# Fitting a nanobody to an acidic protein surface

How does a binder cover a surface where carboxylates lie among small hydrophobic side chains? Buried acids need charged or hydrogen-bonding partners, while nonpolar patches need a close fit. The target here, a DUF2283 domain-containing protein from Corynebacterium, poses both problems.

Target sequence: MNFNYDPEADAAYLAISQSGALPEKQISAITTEGMEGEIEIDVDEDGKVIGIEFVNASLILPADYLRK

Starting nanobody: QVQLQESGGGLVQTGGSLRLSCKASGRTSDIRFMAWSRQAPGKQREFVASIVLKKGNAYYSGSVKGRFTVSRDNAKETVYLQMNDLKPEDSAVYYCAAIARTFDEGQPGPVAYWGRGTQVTVSS

Backbone model:
Amino acid sequence: MNFNYDPEADAAYLAISQSGALPEKQISAITTEGMEGEIEIDVDEDGKVIGIEFVNASLILPADYLRK
Amino acid sequence: QVQLQESGGGLVQTGGSLRLSCKASGRTSDIRFMAWSRQAPGKQREFVASIVLKKGNAYYSGSVKGRFTVSRDNAKETVYLQMNDLKPEDSAVYYCAAIARTFDEGQPGPVAYWGRGTQVTVSS
């Protein structure tokens, strides 16, 4: 499973890359009115999206998706 | 490793204010955001507020909106929780967390470092 959720920190990460690539850049502060959290997208040096971070995951993701 | 030191808890009357602090030390450059959570006796730990260190965006639970403000210092090593208009329901041990990311041993994911907690007691 590529999705990891820590309920005590309310933080989740969806890994897209399995290669261990490290982020070079992030698209951050992806949020809108009504979201009480944000999304951050990790991008490697080749411009590929390698992961997606969910800040305050339980406030922005459906509860059934957060079941481990 | 990240270590967290919380301070500022105490006893306050309903309607009063407190300011909590949390200083991070160690490998602080890996921290993505910091959060405050709280735990009252017999209850699960619950989210209170968070701040994304890079941009400073802050997020709040509905129960504290408009009353609490989270902020960070210029070095992004200390975060604060300004608690105004306190209510007895706010009484809890308040915990600071620093959330980093790991790329070790399997799937990448969040890793949280927690402080020891500081007691806030709001008397009626």

All structures are computed, and the binding outcomes are judged from those models rather than measured. Numbering runs sequentially along each chain, without an antibody scheme. Mutations are always in the nanobody, and each variant is built on the running best and compared with it.

## 1. Val52Met/Phe103Arg

How does predicted binding shift, if at all, with Val52Met/Phe103Arg? It doesn't shift appreciably. In CDR2, methionine rests against target Glu38 and Val55 as valine does. In CDR3, arginine gives up phenylalanine's contact with target Leu22 and Pro23 and finds no stable partner, so that contact appears dispensable here. The starting design stays.

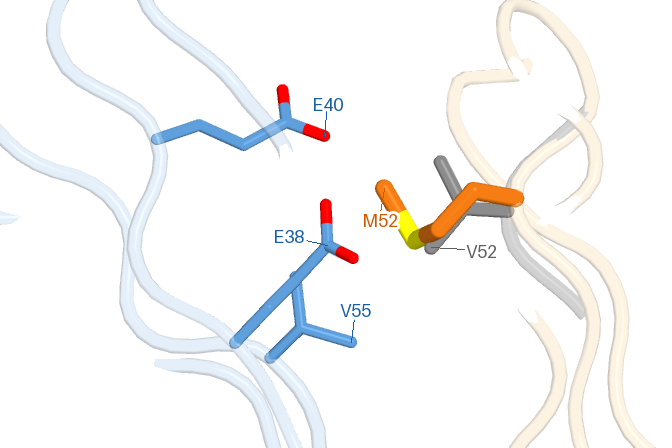
Val52Met beside target Glu38, Glu40 and Val55, with the old side chain gray, the new one orange and target residues blue. Only one of the repeated predictions is pictured each time, with dashes for its possible hydrogen bonds; the discussion ignores those that don't recur across predictions.

## 2. Lys55Tyr/Asn57Gly

Is Lys55Tyr/Asn57Gly expected to enhance or reduce affinity? It is expected to do neither. Lysine only grazes target Ser28, whereas tyrosine lies against target Ala29 and Glu38 and hydrogen-bonds to the latter. Glycine loses asparagine's bond to the same glutamate, so these CDR2 changes may cancel. Neither is kept.

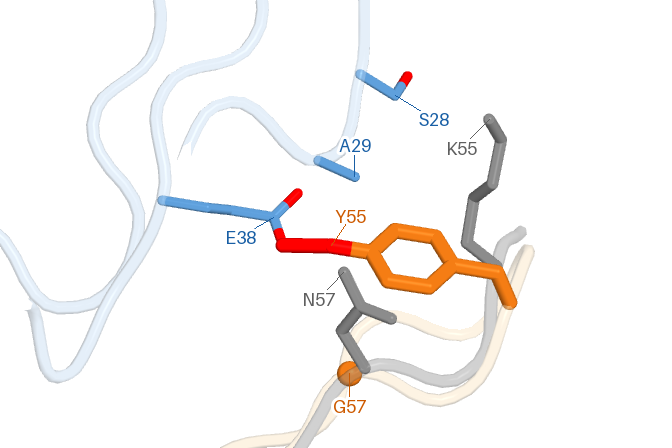
Lys55Tyr/Asn57Gly near target Ser28, Ala29 and Glu38.

## 3. Phe33Lys/Asn57Ser

Does Phe33Lys/Asn57Ser raise, lower or preserve predicted binding? It lowers it, and the complex cannot be modelled reliably. Phe33 in CDR1 normally covers target Ala11 and Val55, a nonpolar patch that probably suits a charged lysine poorly. The Asn57 bond to target Glu38 is also at stake, so blame is uncertain.

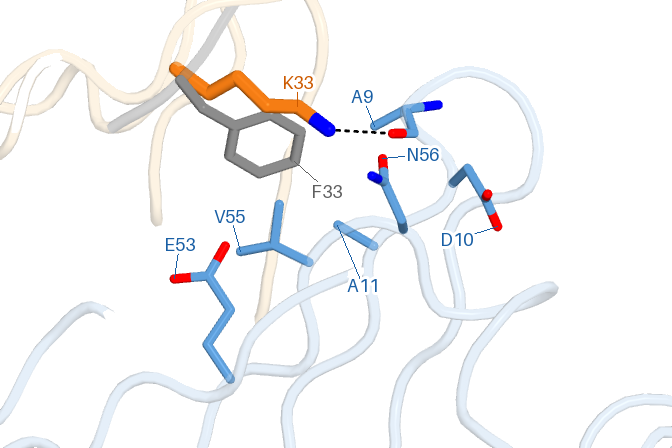
Phe33Lys with target Ala11, Glu53 and Val55.

## 4. Ile99Val/Gln107Val

Is Ile99Val/Gln107Val a predicted upgrade over the running best? No, it's a sideways move. In CDR3, the shorter Val99 loosens contact with target Ala9, while Val107 settles against target Asn2 where glutamine made only glancing contacts. The nanobody's Arg45 also loses its salt bridge to target Glu8. The starting design remains.

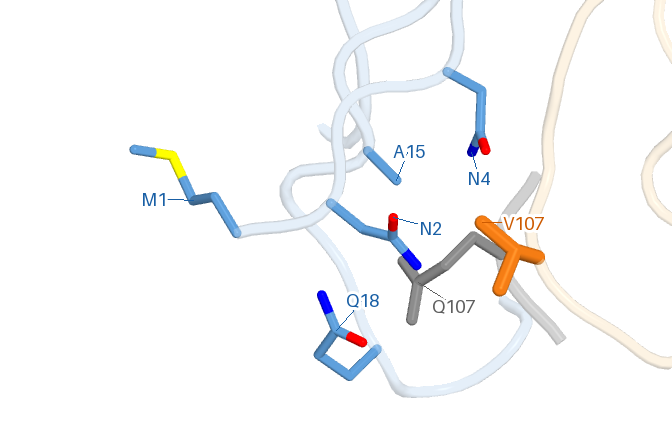
Gln107Val near target Met1, Asn2 and Gln18.

## 5. Arg32Lys/Tyr59Asn

Which way, if any, does Arg32Lys/Tyr59Asn move predicted binding? It moves downward, with no dependable placement on the target. Arg32 in CDR1 had formed salt bridges with target Glu40, Asp42 and Glu53. Tyr59 in CDR2 had covered target Glu36, Gly37, Glu38 and Asn56, hydrogen-bonding to Glu38. Lysine offers fewer hydrogen-bond donors and asparagine less surface, and either could matter.

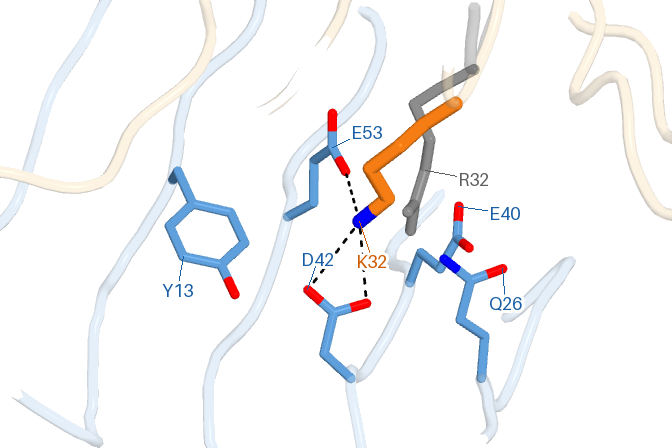
Arg32Lys facing target Glu40, Asp42 and Glu53.

## 6. Arg32Asn/Lys55Asn

Is Arg32Asn/Lys55Asn expected to strengthen or weaken binding? It is expected to strengthen it greatly, and becomes the running best. Asn32 replaces arginine's salt bridges with hydrogen bonds to target Glu40 and Glu53. Asn55 trades lysine's faint touch on target Ser28 for a hydrogen bond to target Glu38. Neutral amides can evidently partner these acids, though the credit cannot be divided.

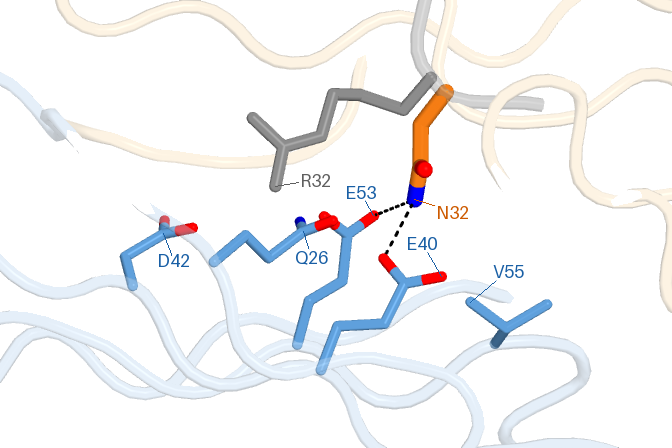
Arg32Asn among target Glu40, Asp42 and Glu53.

## 7. Phe33Trp/Ile99Leu

Does Phe33Trp/Ile99Leu increase, decrease or maintain modelled affinity? It decreases it. Tryptophan retains target Ala11 and Val55 and reaches Glu53, while leucine moves from target Ala9 to Ala11. Elsewhere, the hydrogen bonds from nanobody Ser50 to target Asn56 and from nanobody Tyr60 to target Glu36 disappear. The reshaped pair may nudge the binder out of position.

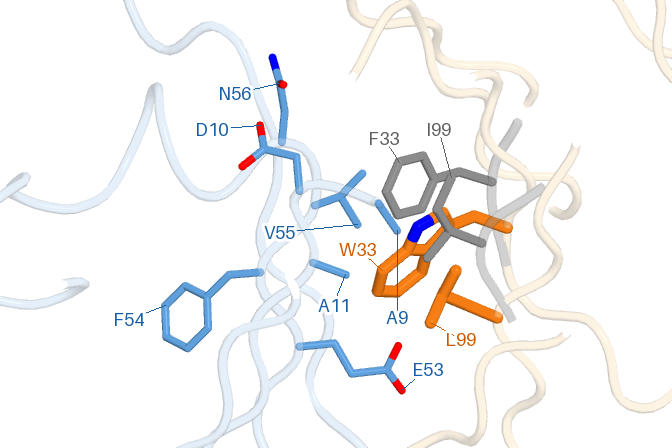
Phe33Trp/Ile99Leu around target Ala9, Ala11, Glu53 and Val55.

## 8. Tyr59His/Gln107Thr

Does Tyr59His/Gln107Thr improve on the running best in the predictions? No, it's a large downgrade. Histidine still hydrogen-bonds to target Glu38 but no longer lies against it, and the backbone bond between nanobody Tyr60 and target Glu36 goes. Thr107 contacts target Asn2, as valine did in a neutral variant, which makes the smaller ring at 59 the likelier cause.

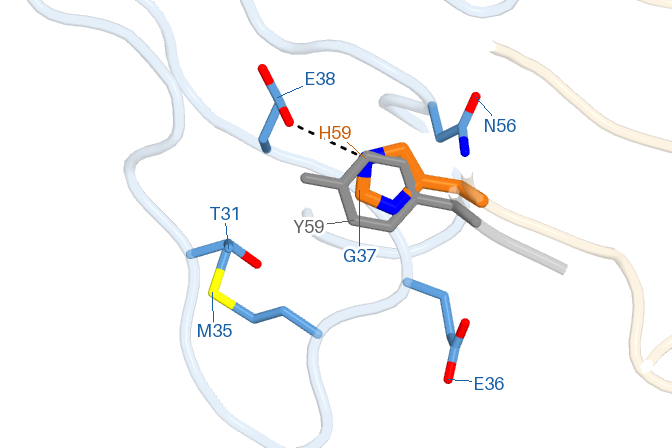
Tyr59His beside target Glu36, Gly37 and Glu38.

## 9. Asn57Val/Tyr59Trp

What happens to predicted binding with Asn57Val/Tyr59Trp? It shifts sharply downward, and no trustworthy arrangement emerges. Both original side chains hydrogen-bond to target Glu38. Valine cannot, and tryptophan's bulkier ring carries its donor in a different place, so the acid may be left short of partners.

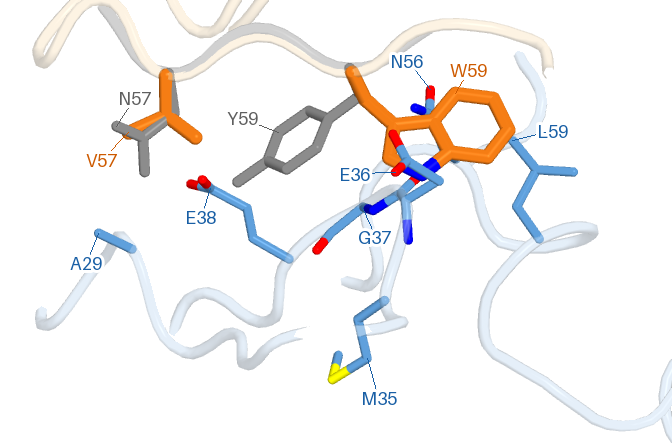
Asn57Val/Tyr59Trp laid onto the earlier design's pose, near target Glu36, Gly37 and Glu38.

## 10. Asn32Arg/Arg101Val

Should Asn32Arg/Arg101Val enhance or reduce affinity? It is expected to enhance it, and this variant becomes the running best. The restored Arg32 exchanges asparagine's hydrogen bonds for salt bridges to target Asp42 and Glu53, taking over that role from Arg101 in CDR3. Val101 nestles against target Tyr13 and Glu53. One arginine with a nonpolar neighbour may suit this cluster better than two competing arginines. Asn55 carries forward.

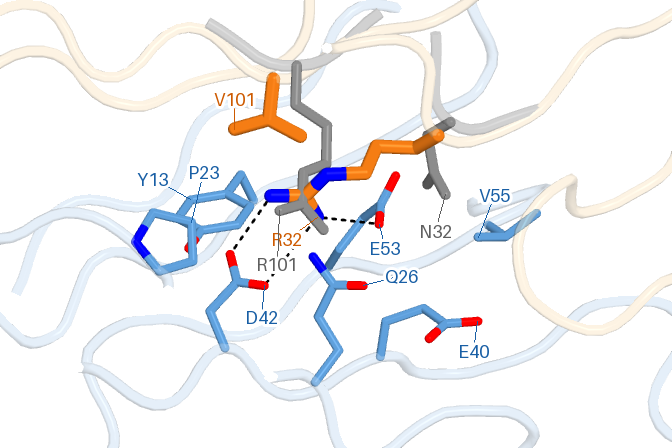
Asn32Arg/Arg101Val with target Tyr13, Glu40, Asp42 and Glu53.

## 11. Val52Ile/Pro110Gly

Is predicted binding raised, lowered or preserved by Val52Ile/Pro110Gly? It is lowered greatly. Isoleucine keeps valine's contacts with target Glu38 and Val55. Proline in CDR3 sits against target Asn4, Asp6 and Ala11, whereas glycine only skims target Asn4 and Tyr13. Losing the ring's surface and rigidity is the more plausible cause, although it is not isolated.

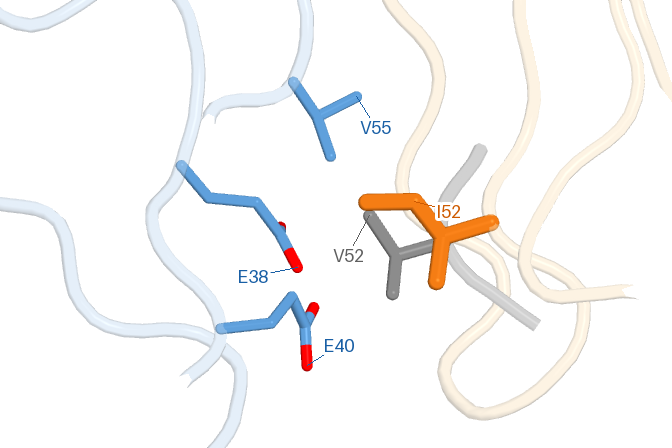
Val52Ile next to target Glu38, Glu40 and Val55.

## 12. Gly106Asp/Pro108Thr

Is Gly106Asp/Pro108Thr a step up for predicted binding? No, it's a step sideways, and is not adopted. Position 106 remains at the fringe, near target Gln18. Threonine reproduces proline's backbone hydrogen bond to target Asn4 and its contacts with target Tyr13 and Ala15, suggesting that this part of CDR3 can do without a proline ring.

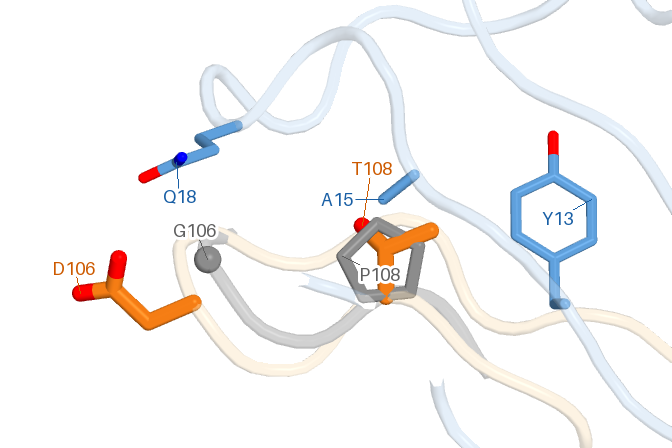
Gly106Asp/Pro108Thr near target Tyr13, Ala15 and Gln18.

## 13. Ile99Ser/Gly109Asn

Does predicted binding shift with Ile99Ser/Gly109Asn? It shifts downward. Asn109 gains a hydrogen bond to target Asn4, which glycine merely brushes. But small, polar serine gives up isoleucine's firm contact with target Ala9, and nanobody Tyr60 loses its backbone bond to target Glu36. The new bond apparently cannot offset these losses.

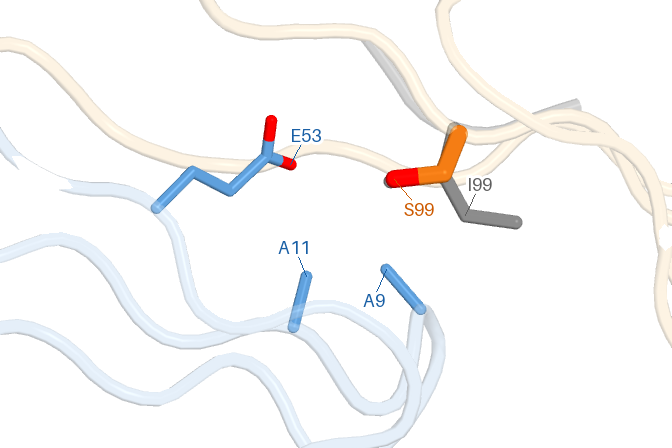
Ile99Ser beside target Ala9, Ala11 and Glu53.

## 14. Lys54Leu/Pro110Tyr

Is Lys54Leu/Pro110Tyr expected to help or hurt affinity? It is expected to hurt it badly. Leu54 in CDR2 keeps lysine's contact with target Gln26 and adds Ser28. Tyr110 leaves target Asn4 and Asp6, stretching from Ala11 to Ala12, Tyr13 and Glu53. Nanobody Ser50 and Tyr60 both lose hydrogen bonds, so the large ring may displace the binder.

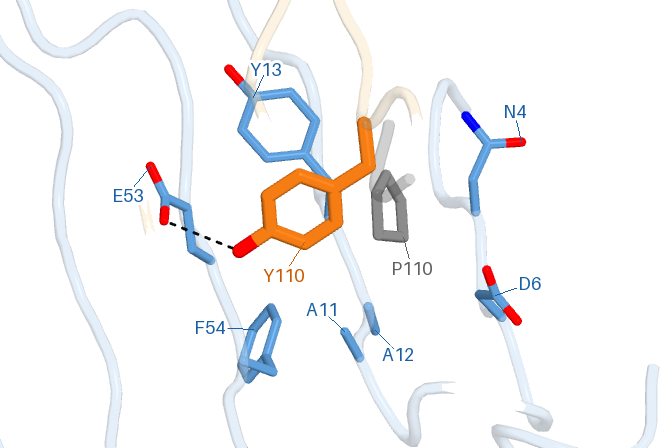
Pro110Tyr among target Asn4, Asp6, Ala11, Tyr13 and Glu53.

## 15. Arg32Lys/Phe103Leu

Does Arg32Lys/Phe103Leu raise, lower or preserve computed affinity? It lowers it substantially. Lysine bridges to target Glu40 and Glu53, whereas arginine bridges to Asp42 and Glu53 and also rests against Glu53. Leucine retains phenylalanine's contacts with target Tyr13, Leu22 and Pro23. With Arg101 gone, losing the link to target Asp42 may matter, but these modest changes do not fully explain the drop.

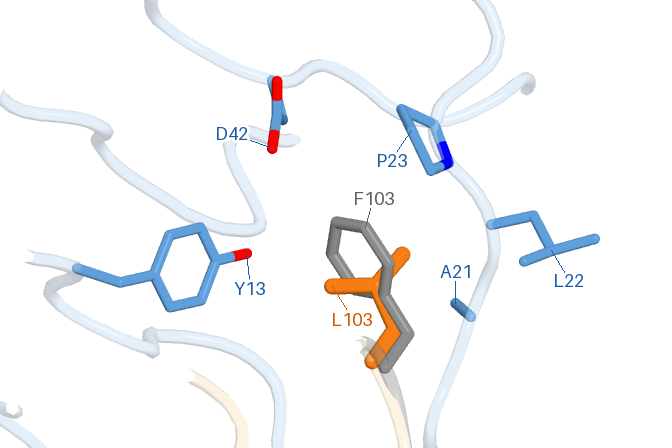
Phe103Leu against target Tyr13, Leu22 and Pro23.

## 16. Tyr59Arg/Ala112Met

Is Tyr59Arg/Ala112Met a predicted upgrade? No, it's a steep downgrade. Despite its positive charge, arginine abandons target Glu36, Gly37 and Glu38 for Asn56, while nanobody Phe47 and Ser50 lose their hold on that asparagine. Met112 in CDR3 adds target Glu8 to alanine's contact with Ala9. Charge alone seems a poor substitute for tyrosine's fit.

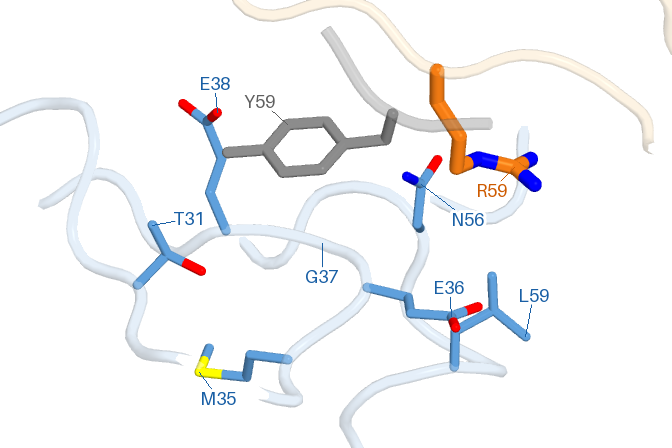
Tyr59Arg near target Glu36, Gly37, Glu38 and Asn56.

## 17. Asn55Thr/Tyr59Phe

How does predicted binding respond to Asn55Thr/Tyr59Phe? It falls steeply. Threonine turns to target Ser28 and Ala29, while phenylalanine still covers target Glu36, Gly37 and Glu38. Both lose the original hydrogen bonds to Glu38, and covering a carboxylate while removing its donors is probably costly.

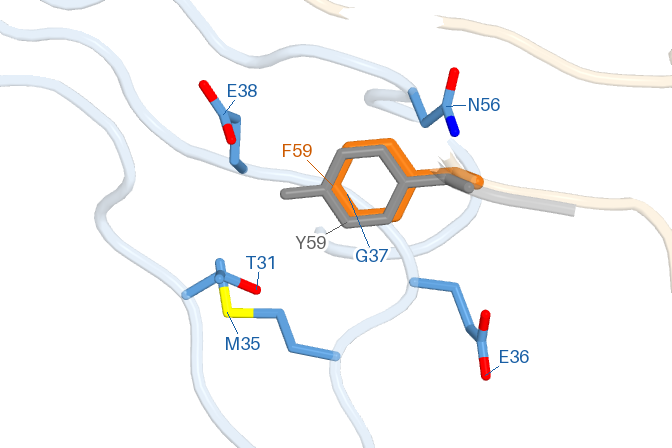
Tyr59Phe over target Glu36, Gly37 and Glu38.

## What this target wants

The overall best is variant 10, which differs from the start only by Lys55Asn/Arg101Val. It is predicted to bind far better, with moderate confidence in the modelled interface.

Final nanobody: QVQLQESGGGLVQTGGSLRLSCKASGRTSDIRFMAWSRQAPGKQREFVASIVLKNGNAYYSGSVKGRFTVSRDNAKETVYLQMNDLKPEDSAVYYCAAIAVTFDEGQPGPVAYWGRGTQVTVSS

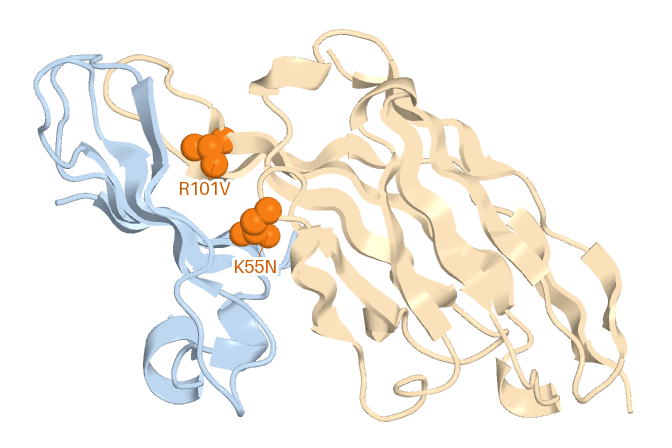
The whole final complex, with the target pale blue, the binder pale orange and side chains that differ from the start as orange spheres.

The predictions favor hydrogen-bond donors around target Glu38, supplied by nanobody Asn55, Asn57 and Tyr59. Tyrosine appears to provide both the right ring and the right donor, since every variant replacing it fares worse. At target Asp42 and Glu53, they favor Arg32 paired with nonpolar Val101. Asparagine at 32 also serves when Arg101 is present.

They also favor closely fitted nonpolar side chains: nanobody Phe33 over target Ala11 and Val55, Ile99 or valine near target Ala9, and Pro110 beside target Asn4, Asp6 and Ala11. Positions 106 to 108 look more forgiving.

Because mutations come in pairs, individual preferences remain inferences. On that basis, the predictions argue against lysine at 32, charge or extra bulk at 33, leucine or serine at 99, glycine or tyrosine at 110, and stripping donors from target Glu38 without replacing them.